Recognition of a Bacterial Activator Domain by a Helical Minibinder

A protein surface that mixes charged and nonpolar groups poses an awkward chemical problem. Covering its hydrocarbon releases ordered water, but covering its charges strips away solvation that a partner must replace. The surface in question belongs to a bacterial transcriptional activator domain-containing protein from Pseudonocardiaceae, and the partner is a 76-residue minibinder. Every structure and effect described here is a computed prediction, and none rests on a binding measurement.

Target sequence: MRFTECSFDLKEFQEQAALGRSALAAGRYEDAARLLRAALRLWRGPALTGVSEHLAAAEAPRLEEARIAALESRIEADLALGRHAQLLPELTRLVRRHPLRERFRAQLMTTFSRCDRQADALVLYEEGRRMLADELGIDPGSLLREVRLAILTENR

Starting binder: GNRLLEFFEKTGNEHFAEALKNLYEAYEQGNLEKAALYAAYLYDNISDLPEEASDDEELEEFYEELFEEYRRLKSS

All mutations are in the binder. Each mutant is made from, and compared with, the parent sequence, meaning the best design up to that point. The first parent is the starting binder, which has no reliably modelled position on the target.

Mutant 1. Phe67→Trp enlarges an aromatic residue in helix 4 that has no assignable target partner. With the mutation applied, predicted binding is roughly maintained. The complex remains ill defined, with no evident use for the larger ring, and the parent stays.

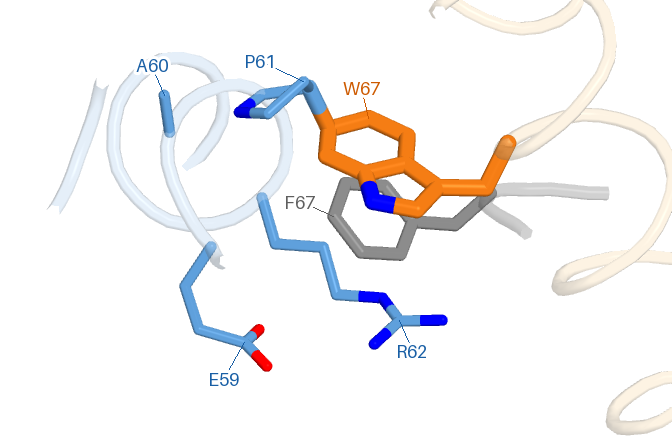
Phe67→Trp near target Glu59, Ala60, Pro61 and Arg62, with the old side chain gray, the new one orange and target residues blue, as in all close-ups. Throughout, dashed lines are the polar contacts of just the one model drawn; the text goes by what most predictions agree on, which may be fewer bonds.

Mutant 2. Tyr43→Phe removes a hydroxyl from helix 3, again with no established contact to lose. The binder bearing it is expected to stick about as well as the parent sequence. Its placement is still uncertain, so little can be learned about the hydroxyl, and tyrosine is retained.

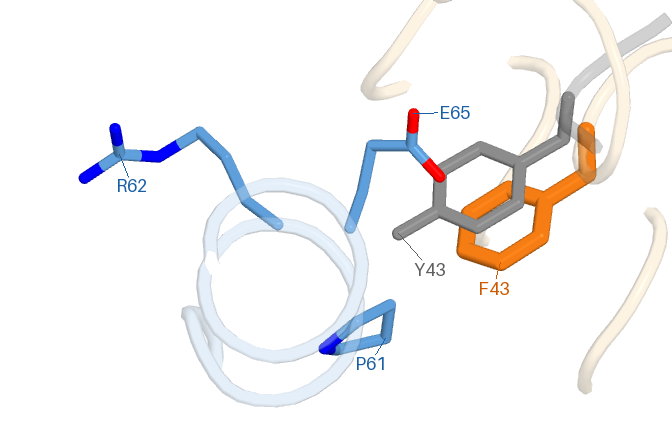
Tyr43→Phe with target Pro61, Arg62 and Glu65.

Mutant 3. Tyr43→Arg, Asp44→Trp and Asn45→Arg replace consecutive helix 3 residues whose partners are undefined. This variant is predicted to bind worse and is discarded. No dependable binding mode emerges. The added bulk and positive charge may suit this stretch poorly, but the mutations cannot be judged separately.

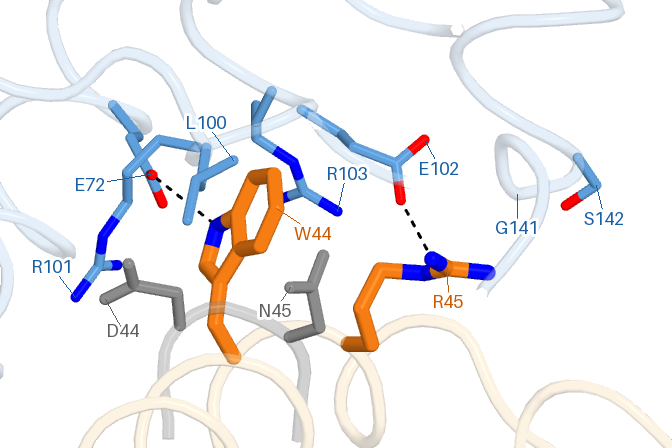
Asp44→Trp and Asn45→Arg near target Leu100, Arg101, Glu102 and Arg103, with the old binder laid onto the new pose.

Mutant 4. Arg71→Asn exchanges a long cation in helix 4, without a known partner, for a short neutral amide. The modelled association seems to hold. The binder still finds no definite position, and the parent is unchanged.

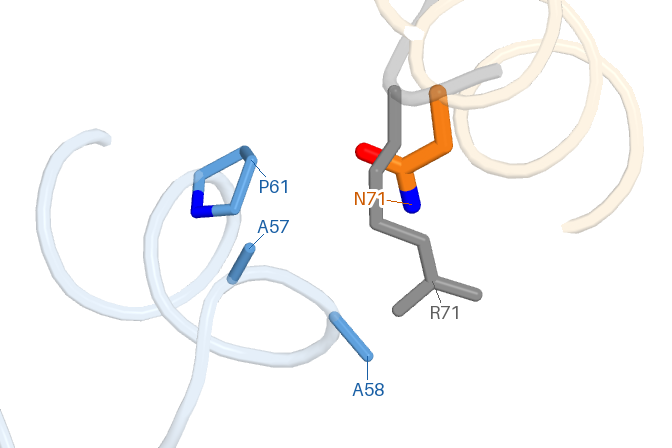
Arg71→Asn with target Ala57, Ala58 and Pro61.

Mutant 5. Asn22→Trp adds a large ring to helix 2, while Tyr38→Val and Tyr41→Ile remove rings from helix 3. None of the original residues has an assignable contact. With these applied, predicted binding is reduced, and the set is dropped. The complex stays unresolved. Smaller, β-branched side chains might offer less surface or weaken the helix, though the tryptophan could equally be responsible.

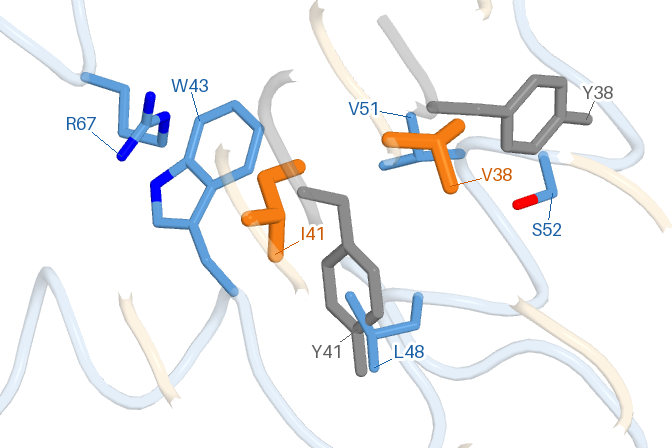
Tyr41→Ile and Tyr38→Val near target Trp43, Leu48, Val51, Ser52 and Arg67, with the old binder laid onto the new pose.

Mutant 6. Phe67→Trp is combined with the charge reversal Arg71→Glu, at helix 4 positions that lack defined partners in the parent. The binder bearing both is predicted to stick about as well as the parent sequence. Trp67 now lies against target Pro61 and Arg62, and Glu71 also meets Pro61. Proline offers a natural resting place for an aromatic face, yet these contacts bring no clear advantage, and neither mutation is kept.

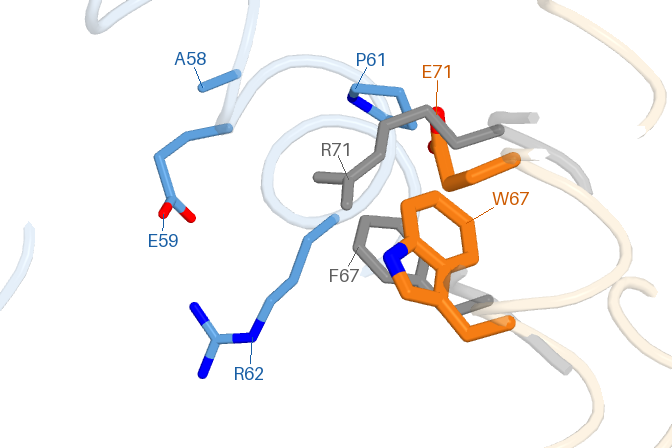
Phe67→Trp and Arg71→Glu with target Ala58, Glu59, Pro61 and Arg62.

Mutant 7. Ser47→Tyr puts a phenol in the loop after helix 3, where the serine has no established contact. The variant binds about as well in the prediction. No trustworthy arrangement of the two proteins appears, and serine stays.

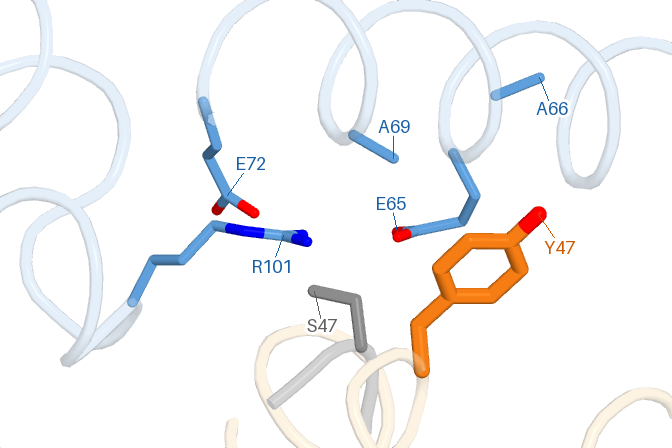
Ser47→Tyr with target Glu65, Ala66, Ala69, Glu72 and Arg101.

Mutant 8. His15→Tyr replaces an imidazole in helix 2 whose partners are likewise undefined. The computed association seems to deteriorate, and histidine is retained. Tyrosine is longer and places its hydrogen-bonding group differently, but with the mutant's position unsettled, contacts cannot explain the loss.

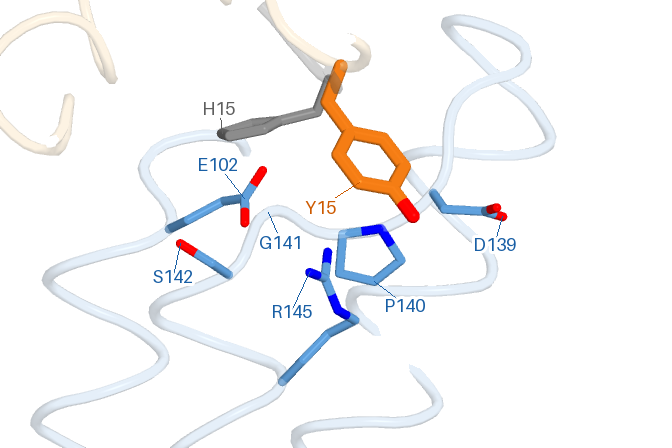
His15→Tyr near target Glu102, Asp139, Pro140, Gly141, Ser142 and Arg145.

Mutant 9. Phe67→His gives this still unpartnered helix 4 position a smaller, more polar ring. With it applied, binding is expected to be maintained. His67 rests against target Pro61, as the tryptophan of mutant 6 does, again without evident benefit. The parent stands.

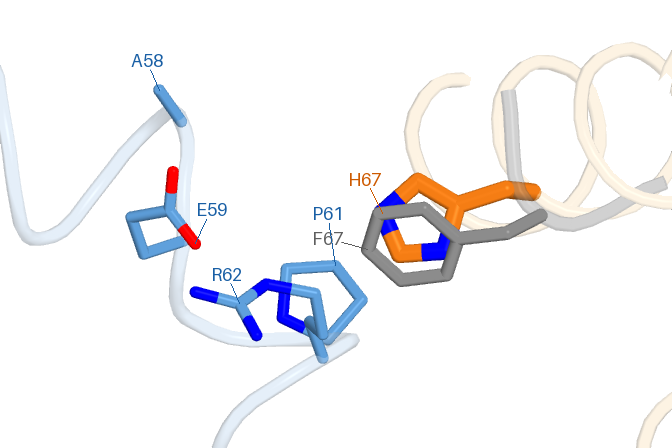
Phe67→His with target Ala58, Glu59, Pro61 and Arg62.

Mutant 10. Phe67→Asp replaces the same ring with a short carboxylate. The binder bearing it sticks about as well as the parent sequence in the model, has no dependable placement and is not adopted. Such tolerance suggests that position 67 does not decide the association in this parent.

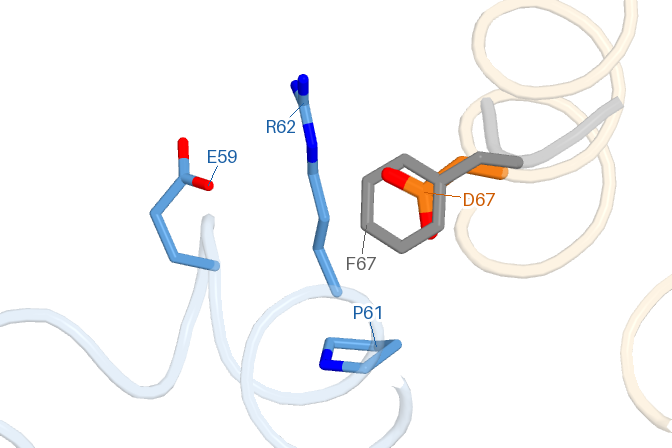
Phe67→Asp with target Glu59, Pro61 and Arg62.

Mutant 11. Glu33→Arg reverses a charge early in helix 3, where the glutamate has no assignable partner. The variant is predicted to bind better and becomes the parent sequence. The binder now takes up a defined position, although Arg33 itself makes no persistent target contact. Direct contacts therefore do not explain the gain. One possibility is that a less negative binder approaches the target's acidic groups more easily.

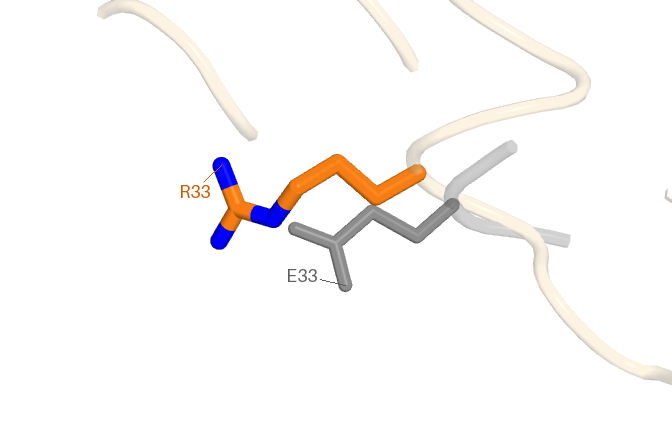
Glu33→Arg, with no target residue close enough to be drawn.

Mutant 12. Asn45→Thr in helix 3 accompanies Glu64→Ala in helix 4. In the parent, Asn45 hydrogen-bonds to the backbone of target Leu100 and Glu102 and lies against Glu102, while Glu64 forms a salt bridge with target Arg62. With these mutations, the predicted association deteriorates sharply, and both are rejected. The defined binding mode is lost. Threonine probably cannot reproduce the amide's reach and geometry, and alanine cannot form an ion pair, but the share of each in the loss is unknown.

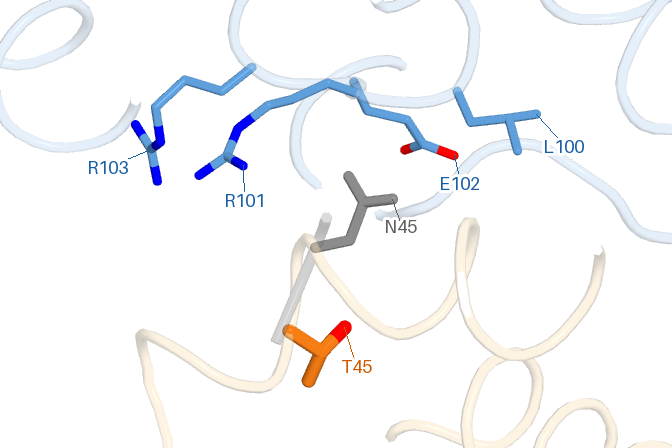
Asn45→Thr with target Leu100, Arg101, Glu102 and Arg103, the variant laid onto the earlier design's pose.

Mutant 13. Asp48→Phe, in the loop after helix 3, is paired with Tyr63→Gln in helix 4. Neither original residue has a lasting target contact. With both applied, predicted binding is enhanced, and this mutant becomes the parent. Phe48 settles against target Glu72 and Arg103, and Gln63 hydrogen-bonds to target Glu65, although binder His15 loses its hydrogen bond to the backbone of target Asp139. A ring can cover the hydrocarbon stems of charged residues, and an amide suits a carboxylate, so either mutation or both may account for the gain.

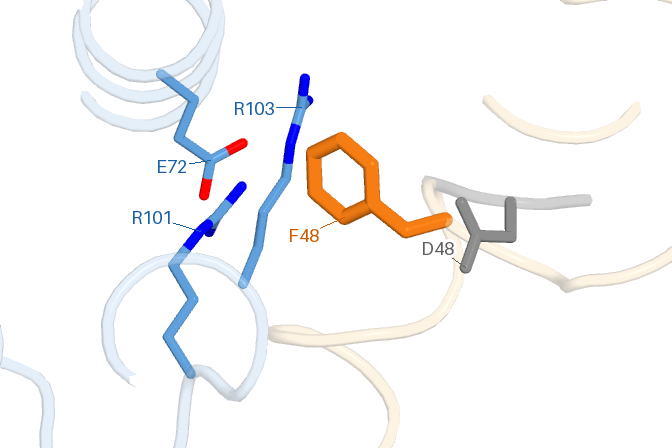
Asp48→Phe with target Glu72, Arg101 and Arg103.

Mutant 14. Ala19→Val enlarges a helix 2 side chain that makes no regular contact with the target. The binder bearing it is predicted to stick better than the parent sequence, and valine is carried forward. Val19 reaches target Ile138. The added methyl groups presumably close a gap between nonpolar surfaces, burying hydrocarbon without desolvating a polar group.

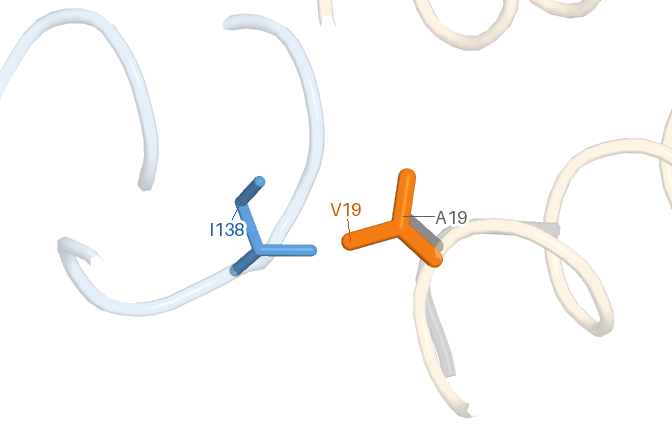
Ala19→Val with target Ile138.

Mutant 15. Phe67→Trp is made in the current parent, where Phe67 lies against target Pro61. The variant is expected to bind about as well and is not retained. Trp67 meets the same proline, while binder Phe48 loses a contact that it has in this parent with target Leu143. The larger ring apparently offers no net advantage.

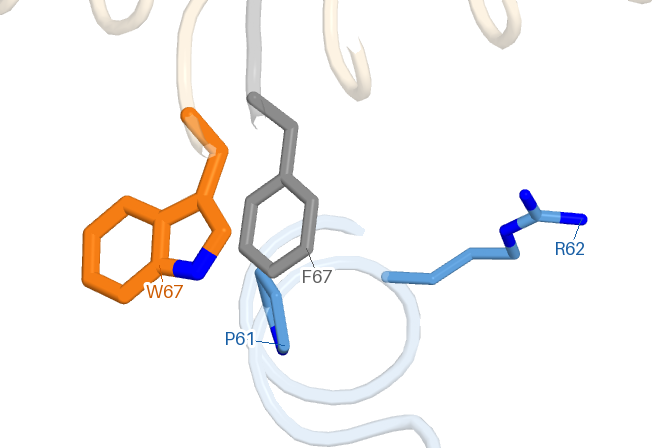
Phe67→Trp with target Pro61 and Arg62.

Mutant 16. Ala40→Leu and Tyr43→His in helix 3 are combined with Phe67→Trp. In the parent, Ala40 only grazes target Leu100, Tyr43 brushes target Pro61 and Glu65, and Phe67 rests on Pro61. The modelled association seems to improve, and all three mutations enter the parent sequence. Leu40 now fits against Leu100, His43 has only a glancing contact with Glu65, and Trp67 stays on Pro61. Since Trp67 alone changes little in the same parent, the gain probably involves helix 3. The fuller leucine contact is an attractive explanation, but no mutant isolates it.

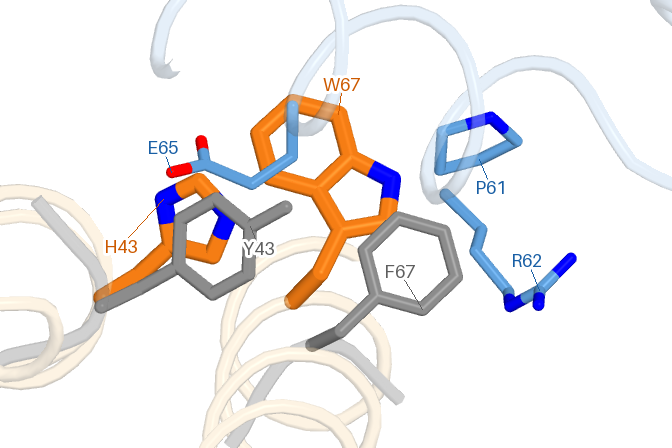
Phe67→Trp and Tyr43→His with target Pro61, Arg62 and Glu65.

Mutant 17. Phe8→Leu makes an aromatic residue aliphatic in helix 1, where it has no sustained target contact. With it applied, predicted binding is maintained. Leu8 does not engage the target either, which probably explains the indifference, and phenylalanine stays.

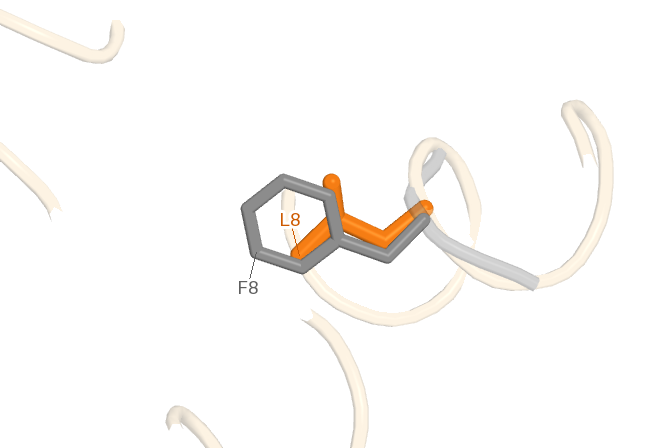
Phe8→Leu, with no target residue close enough to be drawn.

The best design overall is mutant 16, which carries Ala19→Val, Glu33→Arg, Ala40→Leu, Tyr43→His, Asp48→Phe, Tyr63→Gln and Phe67→Trp. It is predicted to bind far better than the starting binder, through a confidently modelled interface.

Final binder: GNRLLEFFEKTGNEHFAEVLKNLYEAYEQGNLRKAALYALYLHDNISFLPEEASDDEELEEFQEELWEEYRRLKSS

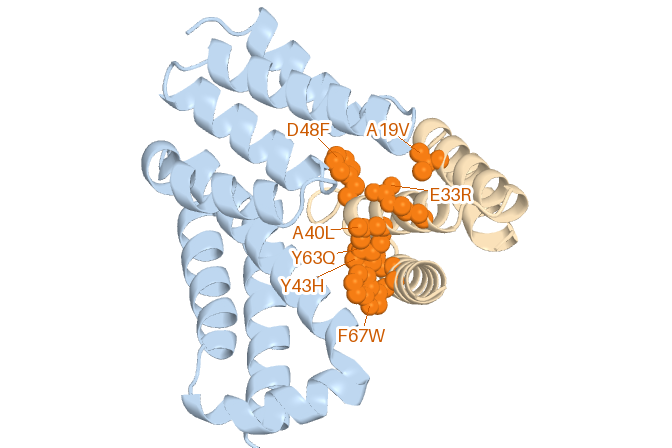
The final complex, with the target pale blue, the binder pale orange and side chains that differ from the start as orange spheres.

The predictions favor a binder that covers the target's nonpolar patch, chiefly with helix 3. Aliphatic side chains suit binder positions 19, 37 and 40, which meet target Ile138, Leu136 and Leu100, respectively. The tyrosines supply both surface and hydrogen bonding: binder Tyr38 contacts target Leu136 and bonds to its backbone, while binder Tyr41 spans target Leu100, Glu102, Leu132 and Ile138 and bonds to Glu102. Nearby, binder His15 lies against target Gly141, and binder Phe48, in the final model, against target Leu143.

Around this patch, the models favor matched polar groups. Binder Asn45 offers an amide to the backbone of target Leu100 and Glu102, and binder Gln63 offers one to target Glu65. The binder's acidic Asp44, Glu51 and Glu64 pair with target Arg101, Arg103 and Arg62, respectively. Binder Arg33, initially without a partner, forms a salt bridge with target Glu135 in the final complex. Several of these residues are never varied alone, so their individual worth is inferred from the structure.

The predictions discourage replacing Asn45 and Glu64 together, and also His15→Tyr, although that is tested only in the starting binder. The same caution applies to the combinations that remove Tyr38 and Tyr41 or crowd positions 43 to 45 with arginine and tryptophan. A ring at binder position 67 can cover target Pro61, but enlarging it alone brings no clear predicted gain. What the models favor most is close nonpolar contact with the polar anchors around it left intact.